# Mutations in a nanobody designed against holo-[acyl-carrier-protein] synthase

The target was holo-[acyl-carrier-protein] synthase from Gammaproteobacteria.

Target sequence: MIYGTGVDLTTISRIRRAHERFGERFARRFLHAEEWLQYTRHNRPERFLAKRFAVKEAAVKALGTGERQGVLLSDFYVIHDALGRPELHADGEAACLCRRHGIDALHVSLSDEGDTVAAFVILECR

Starting nanobody, numbered sequentially: EVQLVESGGGLVQPGGSLRLSCAASGFTSGFLPMSWVRQAPGKGLEWVATIIVAIGFTDYVDSVKGRFTISRDNAKKSLYLQMNSLRAEDTAVYYCAKESLEGPPGALDYRGQGTLVTVSS

Backbone model:
């Protein structure tokens, strides 16, 4: 059963401008600790950050919590499977809300074209 | 054309407080950086504070840290600057601004008349 869905479009150049202006303090506001090493080693940090921001915004929208209700973007993180597919995970308050609502699977898809990243999230209850 | 209308300025004694407001027609994005800047008499523009609402990011010039708070009311789409423990050196015309997408990072787009804050005994 689908609990909720969310989609987000993020502009890479806007992420780049914020990152150029505010540096790692900007990234710290929405990256999870599991993502930090990947970020620091990434050849195109603005593209990395844009993809992570888009996924996390889509995830918050899929939760349907309005003003997020204590959920942080940094509560979510993305890892990749053996085929390179993104896997969305939650901890902190986001994980708490998922348990409360019986959400037991998080699905994510990403695409980018030019200066735009699209992220789509499905939250599933079994 | 976007209009930025600042208000809330006035005369206040040292140690006092003021809350500045900025209303923006057509402003809708929570990710666009929004800022307060100020111009003291005979001086250039000084950046004061910036907010990116979508990620809860705020930043301040060192001279106002701990005394000023930038915020946005999502319902009213208004930008605020709460100024506490005001000092004479805070006397300036205050402007709200959005980041200009046509300039370098941090370039500001502002067109309001500003609001005068005078801190004097």
């Amino acid at each position: 059963m689908i609990y909720g869905t969310g989609v987000d479009l993020t502009t890479i150049s806007r992420i780049r401008r914020a990152h150029e202006r505010f540096g790692e303090r900007f990234a710290r506001r929405f990256l999870h600790a599991e993502e930090w090493l990947q970020y620091t080693r990434h050849n195109r940090p603005e593209r990395f950050l844009a993809k992570r921001f888009a996924v996390k915004e889509a995830a918050v929208k899929a939760l349907g919590t309005g003003e997020r209700q204590g959920v942080l973007l940094s509560d979510f993180y993305v890892i990749h499977d053996a085929l390179g597919r993104p896997e969305l995970h939650a901890d902190g308050e986001a994980a708490c809300l998922c348990r409360r609502h019986g959400i037991d699977a998080l699905h994510v898809s990403l695409s980018d074209e030019g200066d735009t990243v699209a992220a789509f999230v499905i939250l599933e209850c079994r | 054309e976007v209009q930025l209308v600042e208000s809330g300025g006035g005369l206040v004694q040292p140690g006092g407080s003021l809350r500045l407001s900025c209303a923006a027609s057509g402003f809708t994005s929570g990710f666009l950086p929004m800022s307060w800047v100020r111009q003291a008499p005979g001086k250039g523009l000084e950046w004061v504070a910036t907010i990116i609402v979508a990620i809860g990011f705020t930043d301040y010039v060192d001279s106002v840290k701990g005394r000023f708070t930038i915020s946005r009311d999502n319902a009213k789409k208004s930008l605020y600057l709460q100024m506490n423990s005001l000092r004479a050196e805070d006397t300036a015309v205050y402007y709200c601004a959005k980041e200009s997408l046509e300039g370098p990072p941090g370039a500001l787009d502002y067109r309001g008349q500003g609001t005068l804050v005078t801190v004097s005994s």

All structures and effects on binding were predicted by computer, and none was measured.

## Mutant 1

Nanobody isoleucine 55 was changed to methionine and aspartate 59 to proline. Ile55 had touched target Phe26, Arg29, Phe30 and Phe53, while Asp59 formed a salt bridge with target Arg25. The mutant ranked about level with the start and was not kept. Met55 shifted toward target Arg14 and Ile15, apparently taking over contacts that nanobody Phe31 lost, and Pro59 lay against target Phe22.

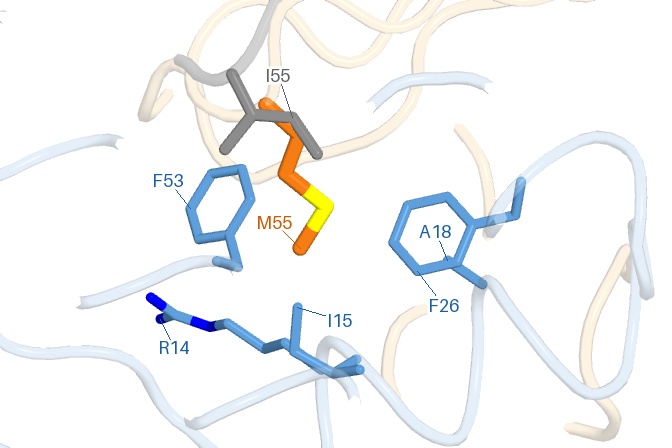
Isoleucine 55 (gray, overlaid on the new pose) to methionine (orange), with target Ile15, Phe26 and Phe53 (blue). The close-ups each come from a single predicted structure, whose polar contacts are dashed; the text goes by what most predictions agree on, which may be fewer bonds.

## Mutant 2

Serine 29, which grazed target Arg14, became arginine, and phenylalanine 57, nestled among target Phe22, Arg25, Phe26 and Arg29, became methionine. Predicted affinity hardly moved, so the starting design stayed. Met57 kept the same partners, and nanobody Arg29 formed salt bridges with target Glu57 and Glu67. Losses elsewhere, including the nanobody's Asp59 salt bridge, may have offset these.

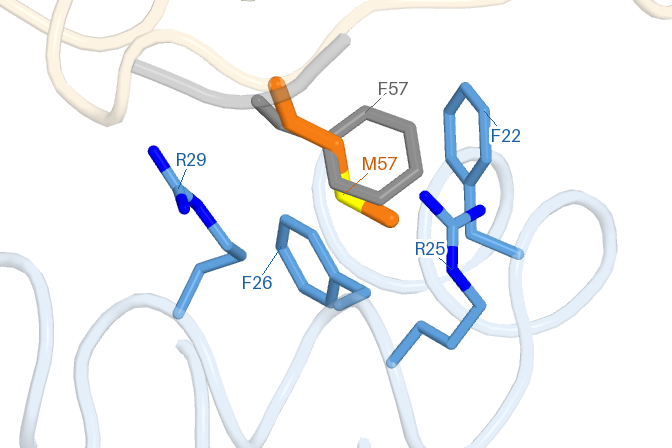
Phenylalanine 57 to methionine, with target Phe22, Arg25, Phe26 and Arg29.

## Mutant 3

Glycine 30 and alanine 54 were both mutated to serine. Gly30 had no stable contact, whereas Ala54 touched target Phe53 and Arg68. The pair was expected to enhance affinity, and this became the best design so far. Ser30 hydrogen-bonded to target Asp8 and Ser54 stayed against target Phe53. Either new hydroxyl could have contributed.

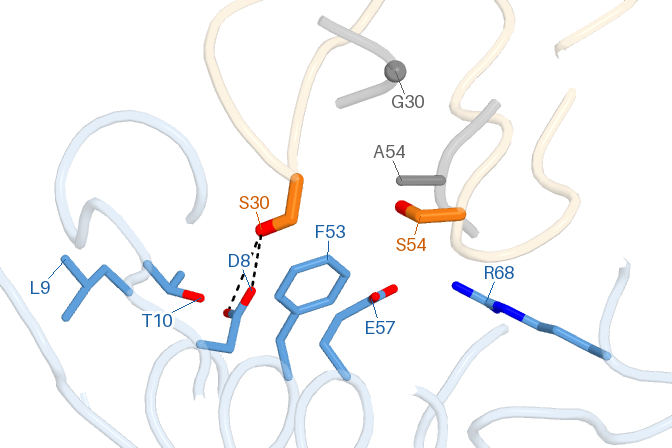
Glycine 30 and alanine 54 to serine, with target Asp8, Phe53 and Glu57.

## Mutant 4

On this new background, phenylalanine 31 was changed to leucine and glycine 56 to aspartate. Phe31 had contacted target Arg14, Ile15, Ala18, Phe26 and Phe53, and the Gly56 backbone hydrogen-bonded to target Arg29. The result was a predicted loss. Asp56 preserved that bond, but Leu31 reached only target Ile15 and Phe53. Reduced packing in this combination, or the loss of a flexible glycine, might have been responsible.

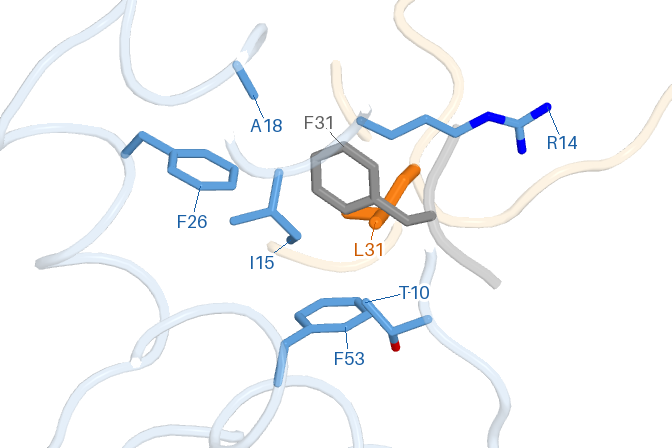
Phenylalanine 31 to leucine, with target Ile15, Phe26 and Phe53.

## Mutant 5

Isoleucine 52, which rested on target Phe26, became leucine, and aspartate 59, which met target Phe22 and Arg25, became glutamate. The mutant ranked far lower than the best design so far. It could not be placed reliably on the target, which hinted that side-chain shape or length mattered even with the chemistry conserved.

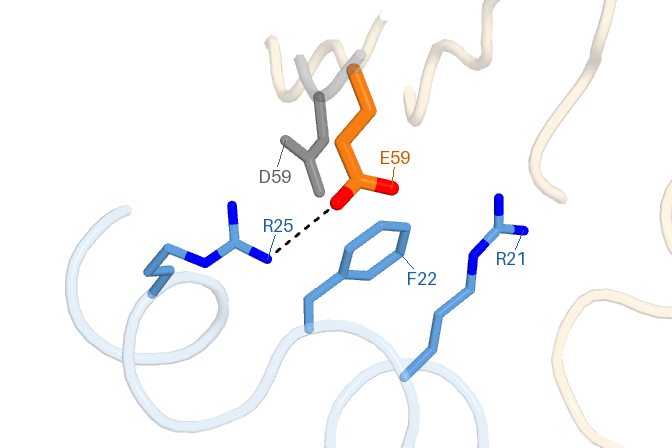
Aspartate 59 to glutamate, with target Arg21, Phe22 and Arg25.

## Mutant 6

The mutations were serine 54 to tryptophan and phenylalanine 57 to tyrosine. Ser54 had adjoined target Phe53, and Phe57 the target's helical surface from Phe22 to Arg29. Together they were expected to reduce affinity sharply. No dependable complex emerged, perhaps because the added bulk crowded the CDR2 loop.

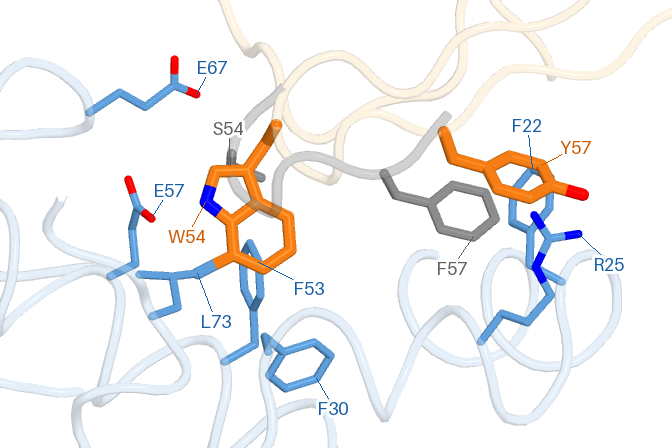
Serine 54 to tryptophan and phenylalanine 57 to tyrosine, with target Phe22, Arg25 and Phe53.

## Mutant 7

Serine 29, at the edge of target Arg14, was changed to aspartate, and phenylalanine 31, seated against target Ile15, Phe26 and Phe53, to glycine. A large predicted loss followed, and the binding geometry was uncertain. Glycine would probably leave that hydrophobic patch uncovered, although the new charge could also have hurt.

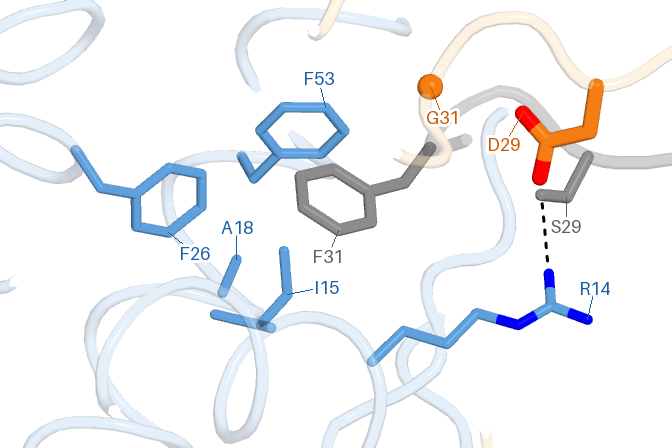
Serine 29 to aspartate and phenylalanine 31 to glycine, with target Arg14, Ile15 and Phe26.

## Mutant 8

Isoleucine 55 became tryptophan and glycine 106 became serine. Ile55 had sat among target Phe26, Arg29, Phe30 and Phe53, while Gly106 only brushed target Arg17 and Arg21. These mutations were expected to hurt greatly. With no trustworthy placement to inspect, overfilling of the aromatic cluster by tryptophan remained a conjecture.

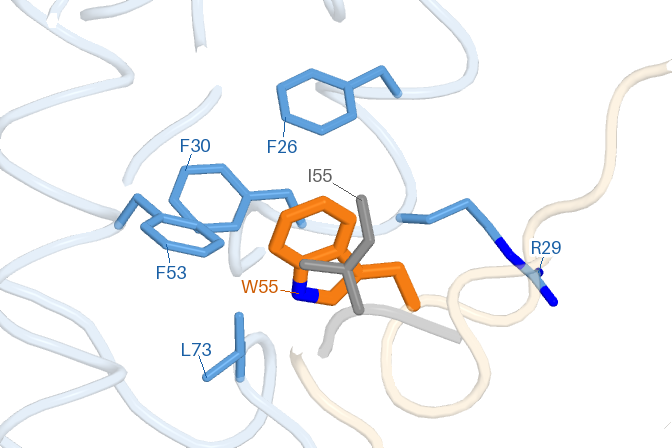
Isoleucine 55 to tryptophan, with target Phe26, Phe30 and Phe53.

## Mutant 9

Phenylalanine 57, whose neighbors included target Phe22 and Phe26, was mutated to aspartate, and glutamate 99, in marginal contact with target Arg17, to glutamine. This mutant ranked far lower, and its interface was unresolved. Placing a carboxylate against aromatic rings was plausibly costly, despite the nearby arginines.

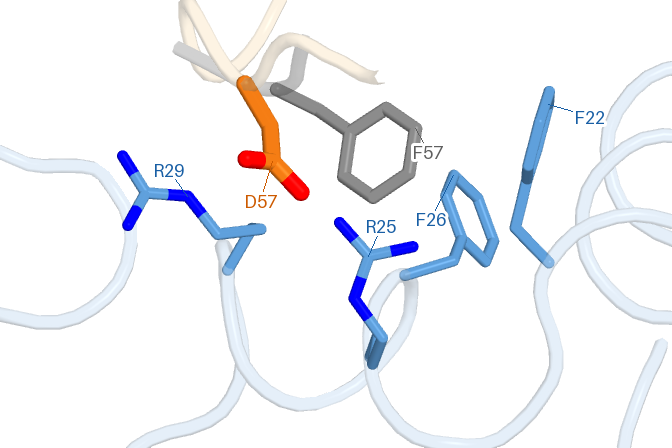
Phenylalanine 57 to aspartate, overlaid on the earlier pose, with target Phe22, Arg25, Phe26 and Arg29.

## Mutant 10

Phenylalanine 31, on the hydrophobic patch around target Phe26, was changed to valine, and leucine 101, beside target Arg14 and Arg17, to histidine. The predicted loss was large. His101 retained leucine's contacts, but Val31 touched only target Ile15 and Phe53, and nanobody Ser30 and Ser54 lost contacts. Valine may have been too short to span the patch.

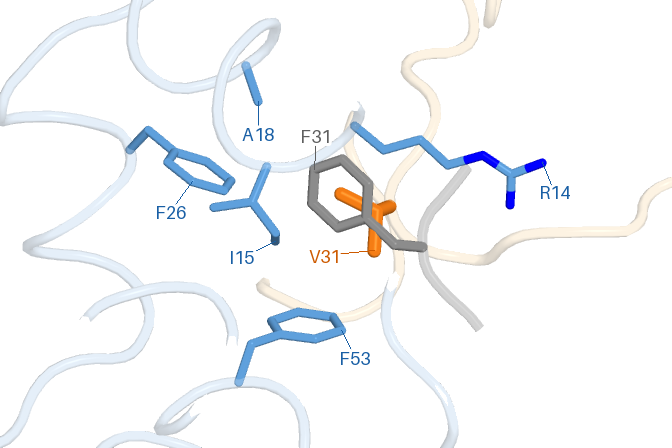
Phenylalanine 31 to valine, with target Ile15, Phe26 and Phe53.

## Mutant 11

Serine 54, next to target Phe53, became leucine, and glycine 106, near target Arg17 and Arg21, became tyrosine. The combination was expected to reduce affinity markedly. No credible binding mode was found, possibly because one or both positions lacked room for a large residue.

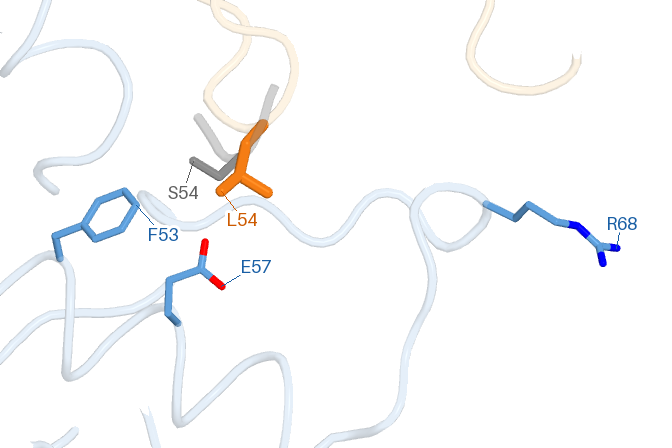
Serine 54 to leucine, with target Phe53, Glu57 and Arg68.

## Mutant 12

Threonine 50 was mutated to asparagine and glycine 106 to tryptophan. Thr50 had leaned on target Phe22, and Gly106 skirted target Arg17 and Arg21. The mutant ranked far below the best design so far. Its contacts could not be assigned, but losing threonine's methyl group or inserting a bulky ring might have spoiled the fit.

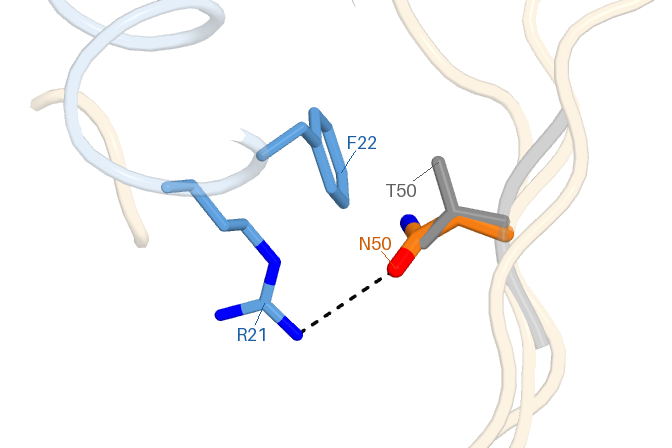
Threonine 50 to asparagine, with target Arg21 and Phe22.

## Mutant 13

Threonine 50, against target Phe22, became tyrosine, and isoleucine 55, amid target Phe26, Phe30 and Phe53, became methionine. The pair was expected to hurt severely and gave no reliable structure. Because Met55 had been tolerated in mutant 1, albeit in another context, tyrosine's bulk was the likelier cause.

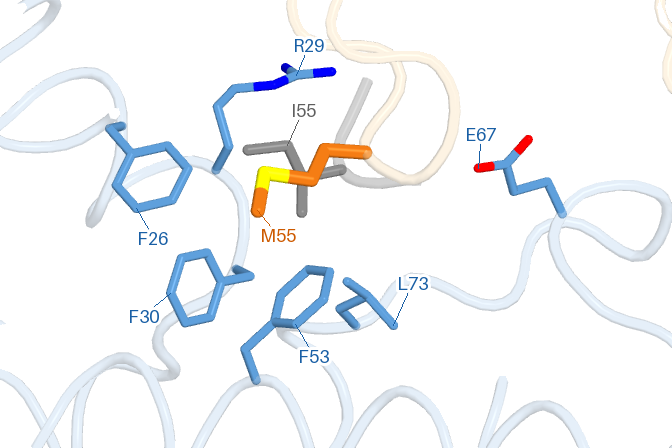
Isoleucine 55 to methionine, with target Phe26, Phe30 and Phe53.

## Mutant 14

Phenylalanines 31 and 57, which both touched target Phe26 and its surroundings, were changed to leucine. Predicted affinity was essentially unchanged, and neither mutation was carried forward. Leu31 contacted target Ile15, Phe26 and Phe53, and Leu57 kept all of its predecessor's partners. This suggested that neither position required an aromatic ring.

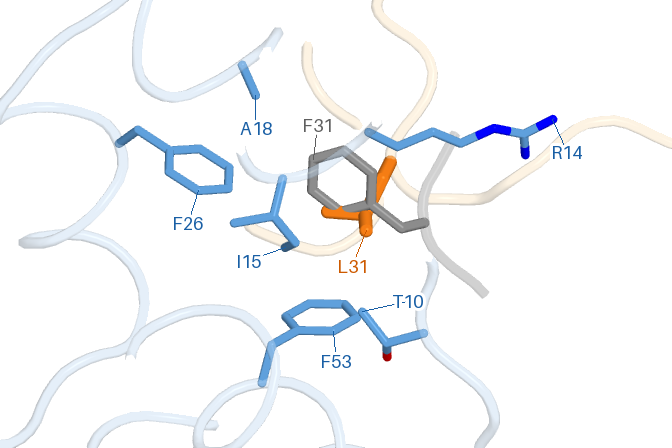
Phenylalanine 31 to leucine, with target Ile15, Phe26 and Phe53.

## Mutant 15

Phenylalanine 31 was changed to leucine and proline 33 to valine. Phe31 had covered target Arg14, Ile15, Ala18, Phe26 and Phe53, whereas Pro33 made no lasting contact. A large predicted gain made this the best design so far.

Leu31 kept all those partners except Ala18 and added a backbone hydrogen bond to target Arg14. In CDR3, Leu101 and Glu102 gained packing against target Arg17 and Arg14, respectively, although the Ser30 bond to target Asp8 was lost. Val33 still had no stable contact. Since Leu31 had brought no gain with other partners, replacing proline may have let CDR1 settle differently, but Val33 was never tested alone.

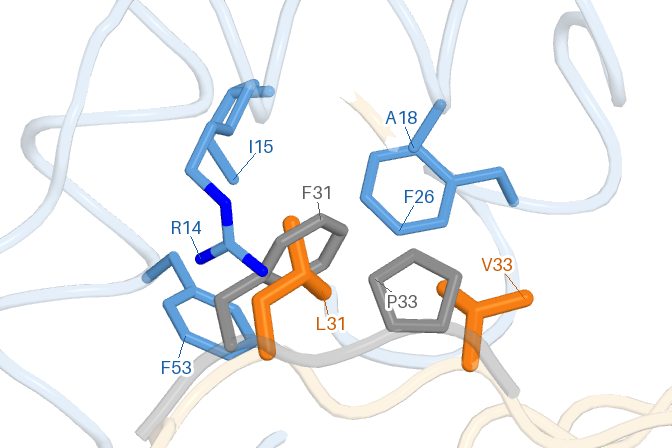
Phenylalanine 31 to leucine and proline 33 to valine, with target Arg14, Ile15 and Phe26.

## Mutant 16

In that design, phenylalanine 57 was mutated to leucine and threonine 58 to isoleucine. Phe57 had touched target Phe22, Arg25, Phe26 and Arg29, and the Thr58 backbone hydrogen-bonded to target Arg25. The mutant ranked about the same and was set aside. These contacts all persisted, probably because leucine supplied similar packing and the backbone bond did not need threonine.

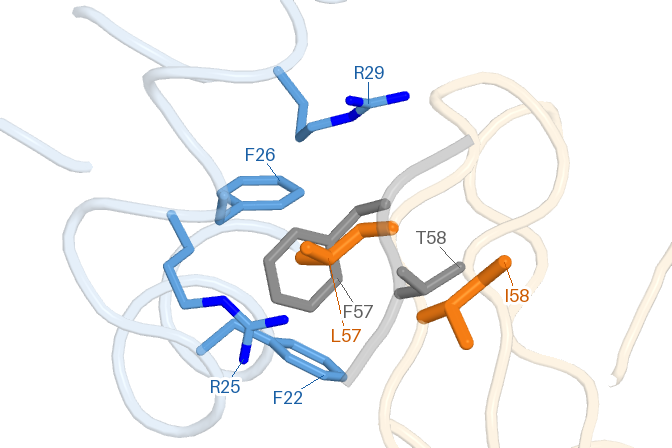
Phenylalanine 57 to leucine and threonine 58 to isoleucine, with target Phe22, Arg25, Phe26 and Arg29.

## Final design and what the predictions favored

Mutant 15 was best overall and ranked far higher than the start. It combined glycine 30 to serine, phenylalanine 31 to leucine, proline 33 to valine and alanine 54 to serine.

Final sequence: EVQLVESGGGLVQPGGSLRLSCAASGFTSSLLVMSWVRQAPGKGLEWVATIIVSIGFTDYVDSVKGRFTISRDNAKKSLYLQMNSLRAEDTAVYYCAKESLEGPPGALDYRGQGTLVTVSS

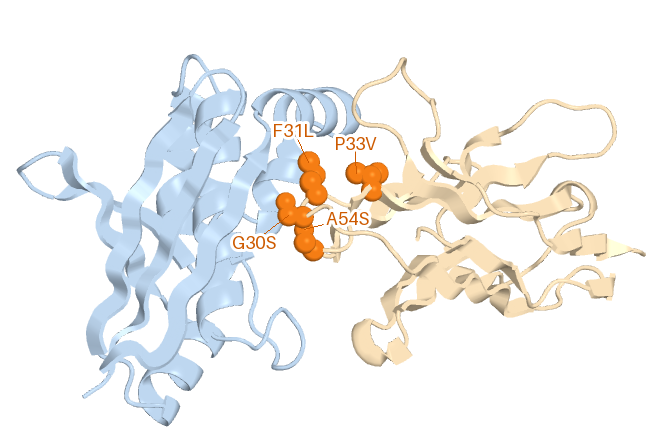
The final complex, with the target pale blue, the nanobody pale orange and the mutated side chains as orange spheres.

The predictions favored hydrophobic side chains at nanobody positions 31, 52, 55 and 57, covering the target's helical patch of Ile15, Phe22, Phe26, Phe30 and Phe53. Leucine or phenylalanine suited 31 and 57, with Leu31 best alongside Val33, and isoleucine suited 52 and 55.

Polar contacts bordered this core. In the final model, nanobody Asp59, Glu99 and Glu102 formed salt bridges with target Arg25, Arg21 and Arg14, respectively. Nanobody Thr50 and Ser54 hydrogen-bonded to target Arg21 and Glu57, and the CDR3 backbone held target Arg17.

The predictions disfavored bulky residues at nanobody positions 50 and 54, replacement of Gly106, tryptophan at 55, glycine or valine at 31, aspartate at 56 or 57, and Leu52 combined with Glu59. Because every mutation came in a pair, each individual warning remained an inference.